The starting design was an 82-residue minibinder that sat against a run of loops on a BspA family leucine-rich repeat surface protein from Mycoplasmopsis bovis. All structures here were modelled, and every verdict on binding is a prediction from those models rather than a measurement.

Target sequence: VPEHLPKFISSLSEAFENSTQKTPEHLPKFISSLSEAFENSTQKTIENLDKWDTSNINNFEGVFKDASNFNHDISGWNTDSAETMQEMFTGATHFNQNISNWNTSNVTDMTSMFWDATNFNQDL

Starting binder: MSFKKSITKEEKENILEAIDFLAQLNEELAEEFEEIAELFKDIEVNEEFVFPEGEEEFEDIESMEKWILSLGKNLKERKANQ

Folding the sequences together gives this model.
């Protein structure tokens, strides 16, 4: 049994796969990963997403993987700390938002970012 | 089943942020988490408090919820003894 305070979760992986949970209004500072957070989501737009401060997020892997209806304007997300966007919109068949303003200078993995994102037609 | 620890400023802020996060995620338990947050605010920085046993690192939101509910139990016991 540890005699230290437990470490809080750092990732929202699968946190919103079940549609009965509300998204929080703000991301807590201890979250550094959104990996697969909205994988398989059926929502076109997601409540509170515009309010999130993503400046501490380093892992966007698969955030909207197979989120087939997703088409929310998240151009305002801060991607300065992003290290991976692997599969971020894989299978997001309706996604077509302009994200050309995103800072990807620290991203080292964009593998399959738009695989099967059939509506996506924006300059990067 | 518990342990004593003096709380730092950063630890207090992180716990309050975690409680707020859980209250926003879970409407069923939101009022309980809000009550726990109000009780926890009374714990002063550097005060020794009896914390529940927990994981070294939480694996998921549910385990965090269970730990915070146990924290609430300890906070209510502290209040009852004042």

The binder's first helix lay along the target's Phe8, Leu12, Phe16, Pro24, Pro28 and Phe30. Its two strands met target Leu5, a loop formed backbone hydrogen bonds with target Lys7, and its third helix touched target Leu5, Pro6, Phe8, Ile9 and Phe30. This design was the first reference, the best so far, on which each variant was built and against which it was judged. Below, residues belong to the binder unless marked as the target's.

The first variant was p.Glu17Leu + p.Phe21Met + p.Glu27Gln. Glu17 had hydrogen-bonded to the backbone of target Lys29, Phe21 had rested on target Leu12, Pro24 and Pro28, and Glu27 had formed a salt bridge with target Lys22. Following these changes, the complex showed impaired predicted binding. No reliable pose emerged, so the cause is uncertain, though a leucine side chain cannot make that hydrogen bond.

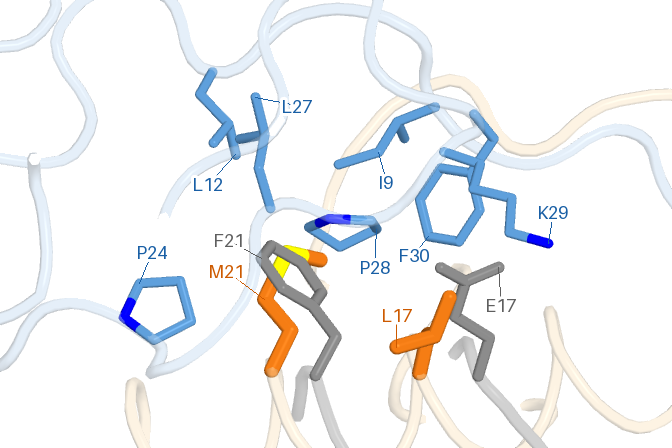
Changes p.Phe21Met and p.Glu17Leu near target Leu12, Pro24, Pro28 and Lys29, with old side chains gray, new ones orange and target residues blue. Here and below, any dashes link polar atoms that lie close in one sampled model; the text goes by what most predictions agree on, which may be fewer bonds.

Next came p.Glu17Asp + p.Leu25Arg + p.Trp67Tyr. Glu17 had lain against target Pro28, Lys29 and Phe30, Leu25 against target Phe16 and Pro24, and Trp67 against target Leu5 and Pro6. The predicted hold on the target was tighter, and this became the reference. Asp17 and Tyr67 kept their predecessors' contacts, while Arg25 hydrogen-bonded to target Gln21 and the backbone of target Ala15. Glu13 also gained a salt bridge with target Lys29. The added polar bonds may have helped, but no single change can take the credit.

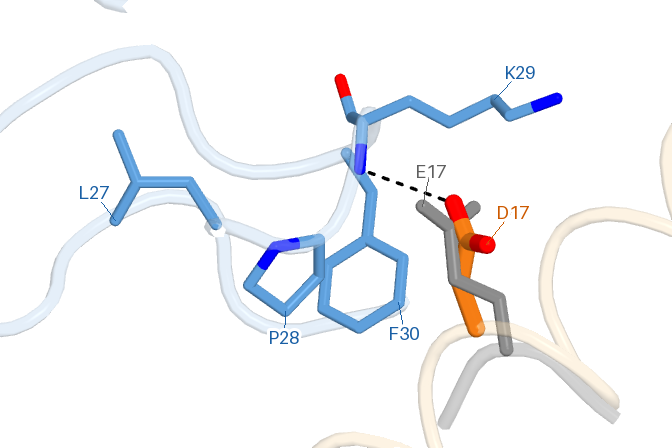
Change p.Glu17Asp beside target Pro28, Lys29 and Phe30.

In p.Asp17Glu + p.Glu55Ile + p.Phe58Tyr, Asp17 had bonded to the target Lys29 backbone, Glu55 had grazed target Pro2 and Pro6, and Phe58 had leaned on target Pro6 and Phe8. The complex was predicted to form far less readily. The model could not place it with confidence; perhaps tyrosine's hydroxyl suited those nonpolar neighbours poorly.

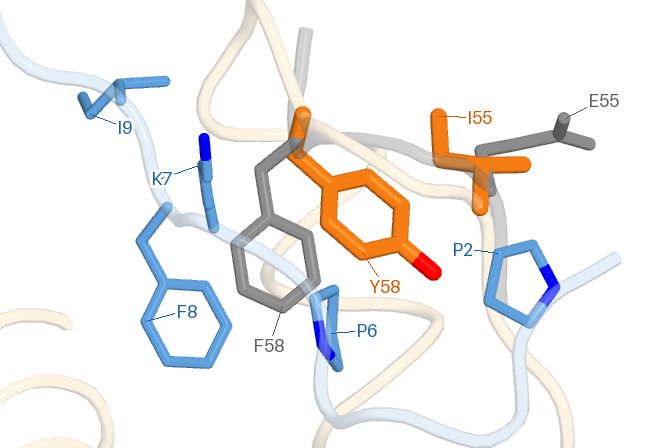
Changes p.Phe58Tyr and p.Glu55Ile near target Pro2, Pro6 and Phe8.

The variant p.Phe21Met + p.Gln24Tyr + p.Glu27Gln replaced the ring on target Leu12, Pro24 and Pro28, a glutamine bonded to the target Glu25 backbone, and a glutamate now only brushing target Lys22. It was classed as reducing predicted affinity. Met21 kept the ring's partners, and Gln27 made no lasting contact. Tyr24 lay along target Lys22, Thr23 and Pro24 without the hydrogen bond, a plausible cost.

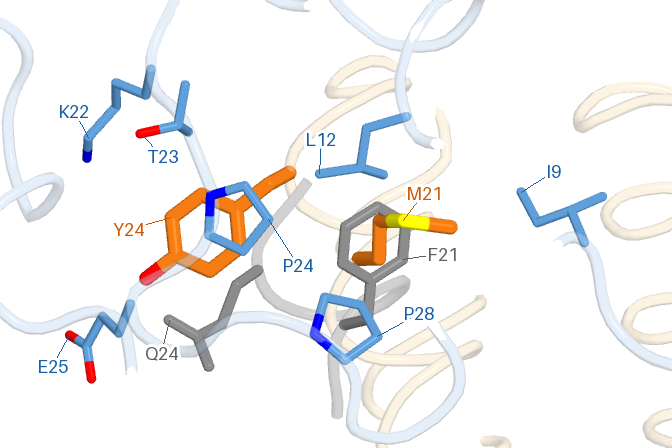
Changes p.Phe21Met and p.Gln24Tyr near target Leu12, Pro24, Glu25 and Pro28.

Then came p.Asn14Met + p.Gln24Leu + p.Glu27Pro. Asn14 had touched target Phe8 and Phe30, Gln24 had bonded to target Glu25, and Glu27 had skimmed target Lys22. Following these changes, modelled binding was severely impaired, with no dependable pose. Leucine cannot supply glutamine's hydrogen bond, and proline may have disturbed the second helix.

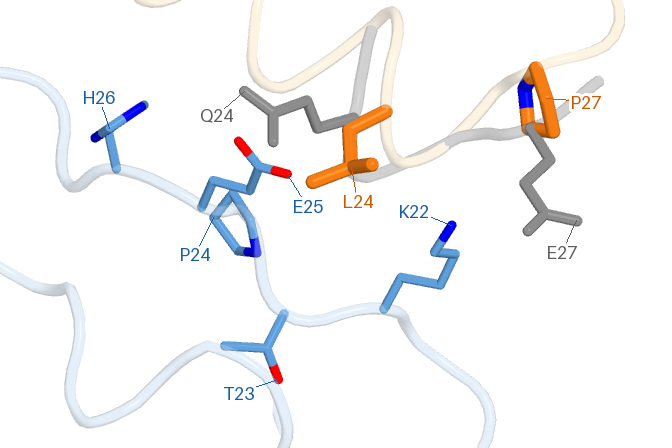
Changes p.Gln24Leu and p.Glu27Pro near target Lys22, Pro24 and Glu25, with the variant laid onto the earlier design's pose.

The single change p.Phe58Leu altered the loop residue that sat on target Pro6 and Phe8 and paired backbones with target Lys7. The computed hold tightened, and the variant became the reference. Leu58 preserved all those contacts. Elsewhere a few were lost, but Lys5 met target Leu5, Ile15 met target Phe8 and Phe21 reached target Phe16. A smaller nonpolar side chain may have let the surrounding surfaces settle together.

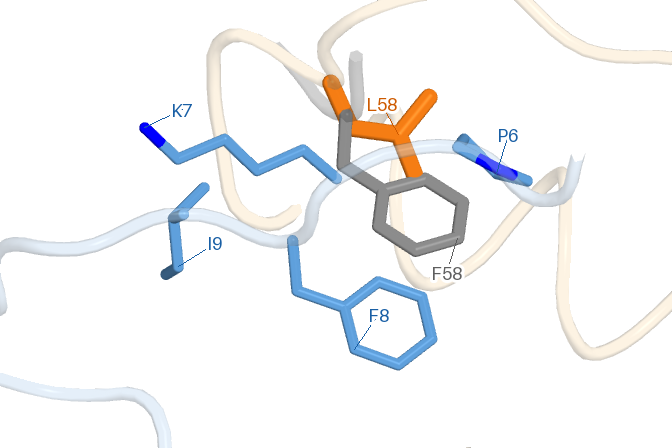
Change p.Phe58Leu beside target Pro6, Lys7 and Phe8.

In p.Phe3Ser + p.Glu11Ile + p.Leu58Phe, Phe3 had covered target Glu3, His4 and Leu5, Glu11 had touched target Leu5, and Leu58 had rested on target Pro6 and Phe8. The complex was expected to form much less readily, and its pose was uncertain. Undoing the leucine gain probably contributed, as may shrinking the ring at position 3 to a serine.

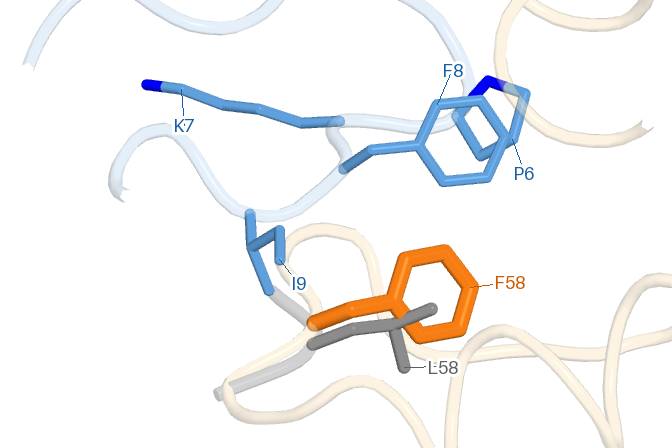
Change p.Leu58Phe beside target Pro6, Lys7 and Phe8.

The variant p.Glu55Lys + p.Leu58Val + p.Tyr67Asp changed the residues around target Pro6, which Glu55 had grazed and Leu58 and Tyr67 had pressed against. The prediction classed it as affinity-reducing. Lys55 gained a hydrogen bond with target His4, but Val58 touched only target Lys7 and Asp67 had no steady partner. Valine may have been too short, and aspartate too polar, to cover this nonpolar patch.

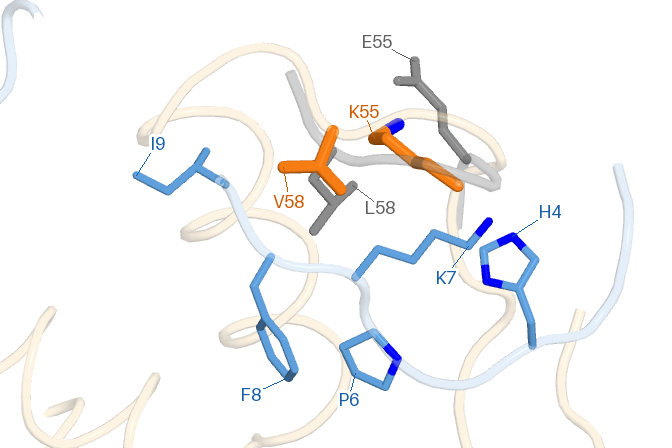
Changes p.Leu58Val and p.Glu55Lys near target His4, Pro6, Lys7 and Phe8.

With p.Glu27Val, the change fell on a glutamate that, in the current reference, formed a salt bridge with target Lys22. Following it, predicted binding was essentially unchanged, and the reference stayed. Val27 still touched the lysine without pairing charges. The bridge was apparently worth little, as is common where water competes for charged groups.

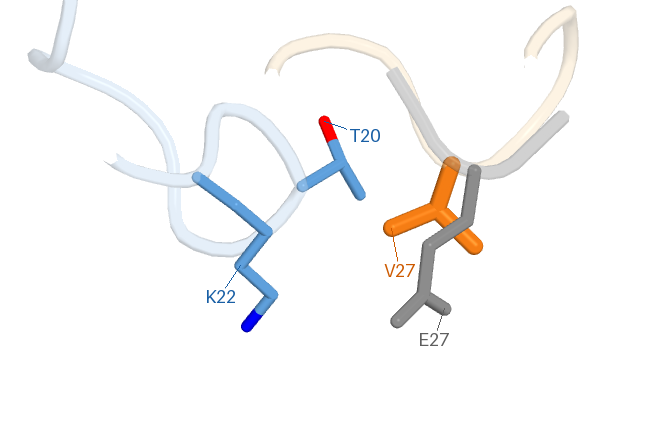
Change p.Glu27Val near target Thr20 and Lys22.

Next was p.Glu13Asp + p.Glu57Val + p.Asp60Glu. Glu57 had lain against target Lys7, while Glu13 and Asp60 had only brushed target Lys29 and Ile9, respectively. The modelled hold was looser. Asp13 lost touch, Val57 scarcely reached the lysine, Glu60 remained marginal, and Phe21 slipped off target Phe16. Small losses may have added up.

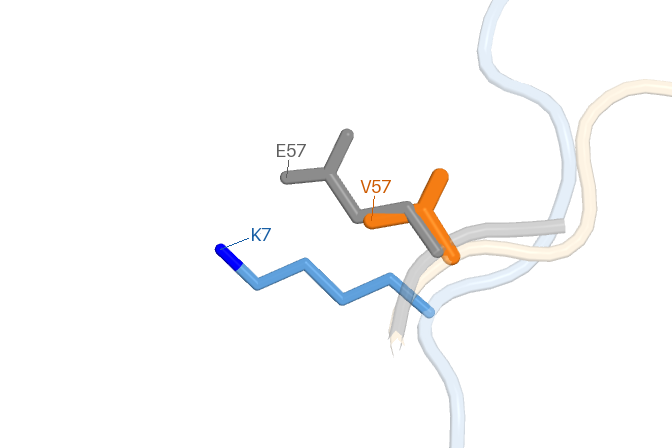
Change p.Glu57Val beside target Lys7.

The change p.Leu58Ile swapped the leucine on target Pro6 and Phe8 for its isomer. The complex was predicted to form about as readily, so leucine stayed. Ile58 kept both contacts and the backbone pairing with target Lys7, adding a backbone bond to target Ile9, while Lys5 lost target Leu5. Size and nonpolar character seemed to matter more here than branching.

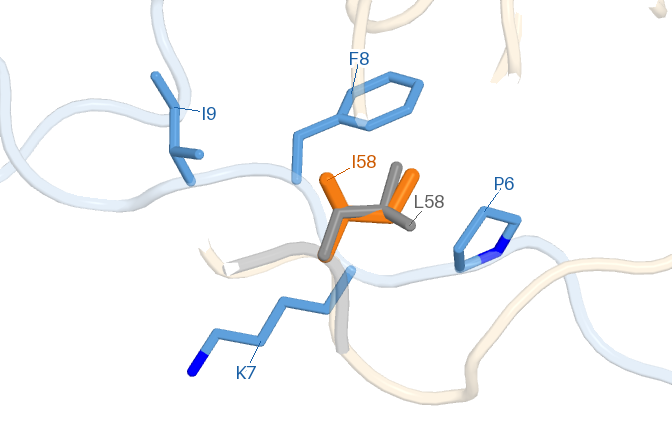
Change p.Leu58Ile beside target Pro6, Lys7, Phe8 and Ile9.

In p.Asp17Asn + p.Gln24Glu + p.Glu59Met, Asp17 and Gln24 had bonded to the backbones of target Lys29 and Glu25, respectively, and Glu59 had skimmed target Ile9. The variant was classed as sharply reducing predicted affinity, and no trustworthy pose was found. Swapping acids and amides preserves shape but alters charge and hydrogen-bond donors, which may have upset either backbone bond.

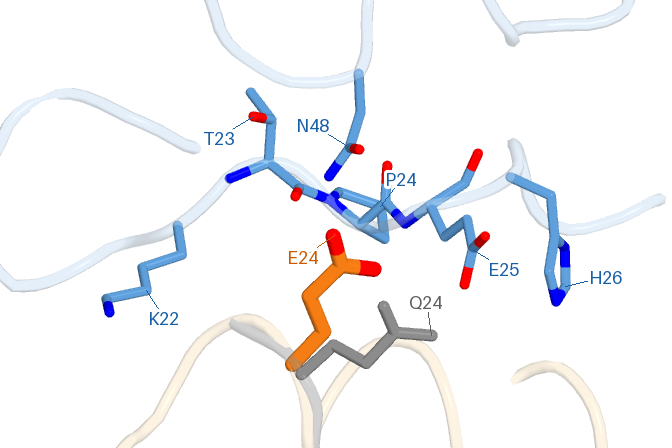
Change p.Gln24Glu near target Pro24 and Glu25, with the variant laid onto the earlier design's pose.

On its own, p.Phe3Asn replaced the first-strand ring lying across target Glu3, His4 and Leu5. Following this change, computed binding was greatly impaired. Asn3 made no stable contact, and Lys5 also lost target Leu5. The broad ring probably anchored this end of the interface in a way a small polar group could not.

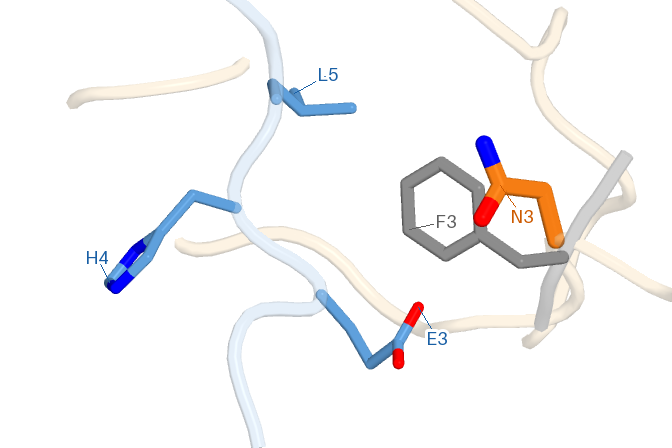
Change p.Phe3Asn beside target Glu3, His4 and Leu5.

Then came p.Asp17Ser + p.Glu27Ile + p.Ile61Lys. Asp17 had bonded to target Lys29, Glu27 had paired with target Lys22, and Ile61 had nestled against target Ile9 and Ala15. The predicted hold was far looser, with no convincing pose. Since valine had been tolerated at position 27, the likelier causes were the shortened side chain at 17 or the new charge at 61.

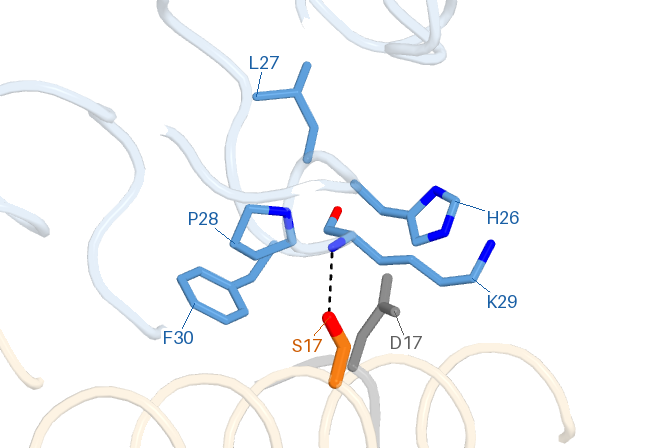
Change p.Asp17Ser near target Pro28, Lys29 and Phe30.

In p.Phe3His + p.Ala18Thr + p.Phe21Val, Phe3 had covered target Glu3 through Leu5, Ala18 had fitted against target Phe8 and Phe30, and Phe21 had spanned target Leu12, Phe16, Pro24 and Pro28. The complex was predicted to form far less readily and could not be reliably placed. Threonine may have crowded the target's rings, valine may have left a gap, and histidine may have been too polar.

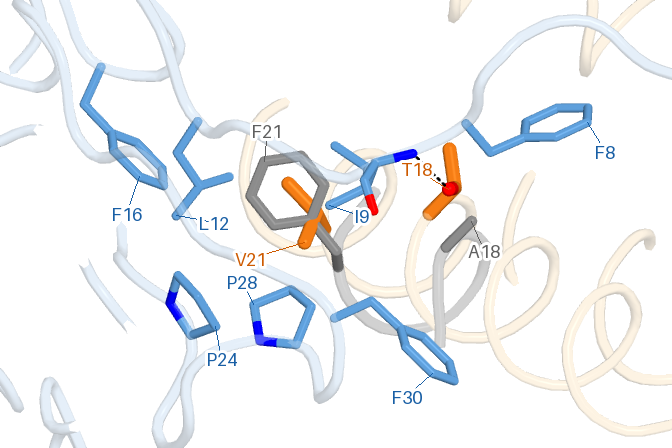
Changes p.Phe21Val and p.Ala18Thr among target Phe8, Leu12, Phe16, Pro24 and Phe30.

The variant p.Asp20Asn + p.Glu57Tyr + p.Met64Ile changed an aspartate with no steady partner, the glutamate on target Lys7, and a methionine reaching target Phe8, Ile9 and Phe30. Its predicted class was strongly affinity-reducing. Without a credible pose the cause stayed open, though branched isoleucine may have lacked methionine's flexible reach.

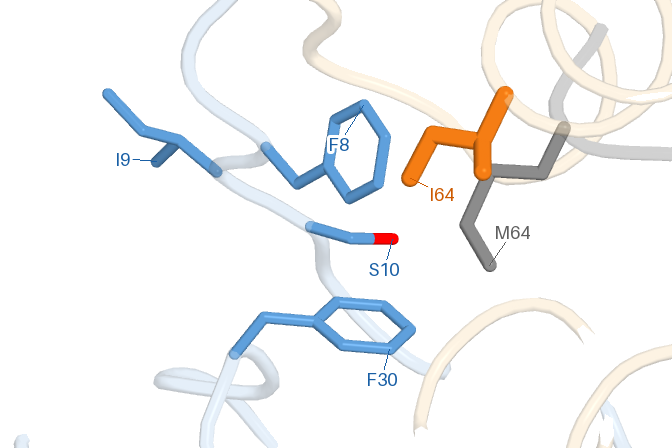
Change p.Met64Ile near target Phe8, Ile9 and Phe30.

Next came p.Phe3Met + p.Phe21Tyr + p.Gln24Glu, replacing the ring on target Glu3 through Leu5, the ring amid target Leu12, Phe16, Pro24 and Pro28, and the glutamine bonded to target Glu25. Following these changes, predicted binding fell steeply. Met3 kept only target Leu5, Tyr21 lost target Phe16, and Glu24 lost the hydrogen bond. Arg25 also let go of target Ala15, Gln21 and Lys22, so both ends of the interface appear to have weakened.

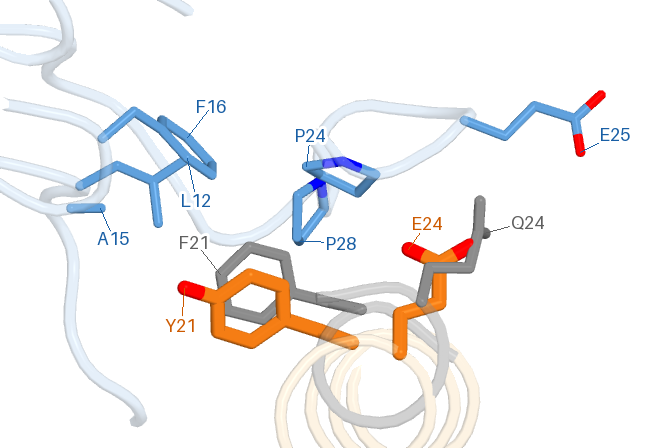
Changes p.Phe21Tyr and p.Gln24Glu near target Leu12, Phe16, Pro24 and Glu25.

In p.Phe3Asp + p.Ile15Tyr + p.Leu58Phe, Phe3 had lain on target Glu3 through Leu5, Ile15 on target Phe8, and Leu58 on target Pro6 and Phe8. The modelled hold loosened. Asp3 had no lasting contact, whereas Tyr15 reached both target Leu5 and Phe8, and Phe58 lay along target Pro6 through Phe8. Tyrosine may have partly covered for the missing ring, since the drop was milder than with p.Phe3Asn.

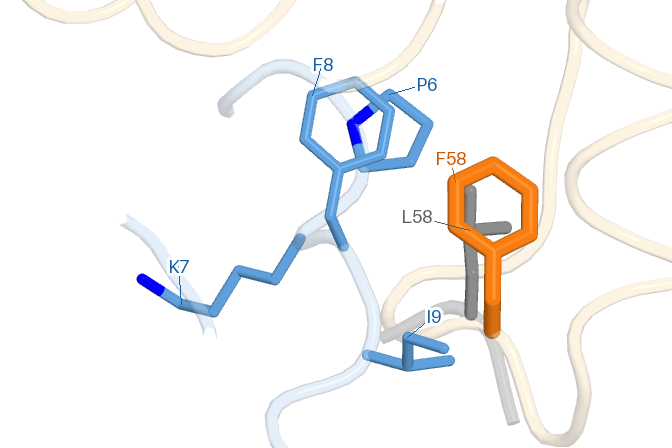
Change p.Leu58Phe next to target Pro6, Lys7 and Phe8.

The variant p.Ser6Ala + p.Glu44Pro + p.Gly54Ala changed a strand residue and two loop residues, none in steady contact with the target. The complex was predicted to form more readily, and this became the reference. Ala54 now touched target Pro6, while Ala6 and Pro44 stayed clear of the target. The methyl group may have added useful packing, and proline and alanine may have stiffened their loops, but these effects were not separated.

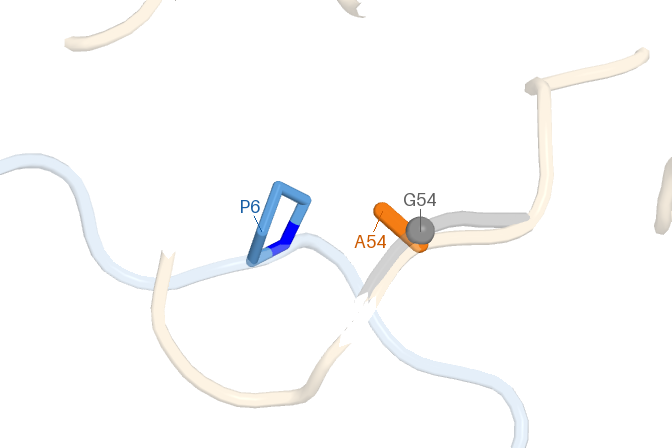
Change p.Gly54Ala beside target Pro6.

That variant was the best overall, with a confidently modelled interface and far better predicted binding than the start. It carried p.Ser6Ala + p.Glu17Asp + p.Leu25Arg + p.Glu44Pro + p.Gly54Ala + p.Phe58Leu + p.Trp67Tyr.

Final binder: MSFKKAITKEEKENILDAIDFLAQRNEELAEEFEEIAELFKDIPVNEEFVFPEAEEELEDIESMEKYILSLGKNLKERKANQ

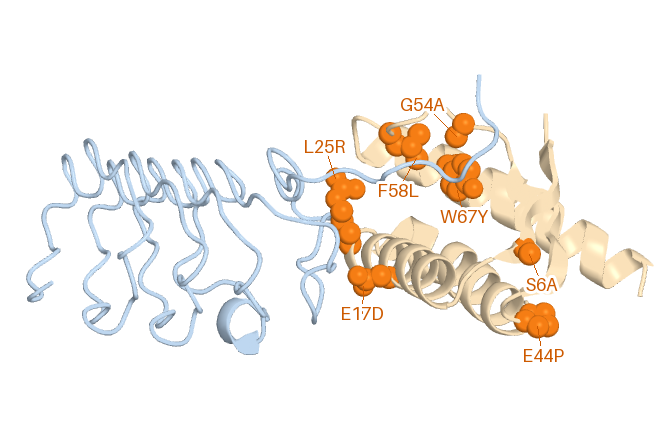
The whole final complex, with the target pale blue, the binder pale orange and side chains that differ from the start as orange spheres.

For this target, the predictions favor nonpolar packing on its loops, edged by hydrogen bonds to its backbone. The clearest preferences, from single changes, are phenylalanine at binder position 3 against target Glu3 and His4, and leucine or isoleucine at 58 against target Pro6 and Phe8. The salt bridge from position 27 appears dispensable.

Evidence elsewhere comes from combined changes and is less certain. It favors Phe21 among target Leu12, Phe16, Pro24 and Pro28, a small Ala18 and flexible Met64 against target Phe8 and Phe30, nonpolar Ile61 on target Ile9, and Ala54 and Tyr67 on target Pro6. Asp17, Gln24 and Arg25 suit the backbone of target Lys29, Glu25 and Ala15, respectively. The predictions argue against small polar residues at position 3, aromatic bulk at 58, charges on the nonpolar patches, and swaps at 17 or 24 that give up those backbone bonds.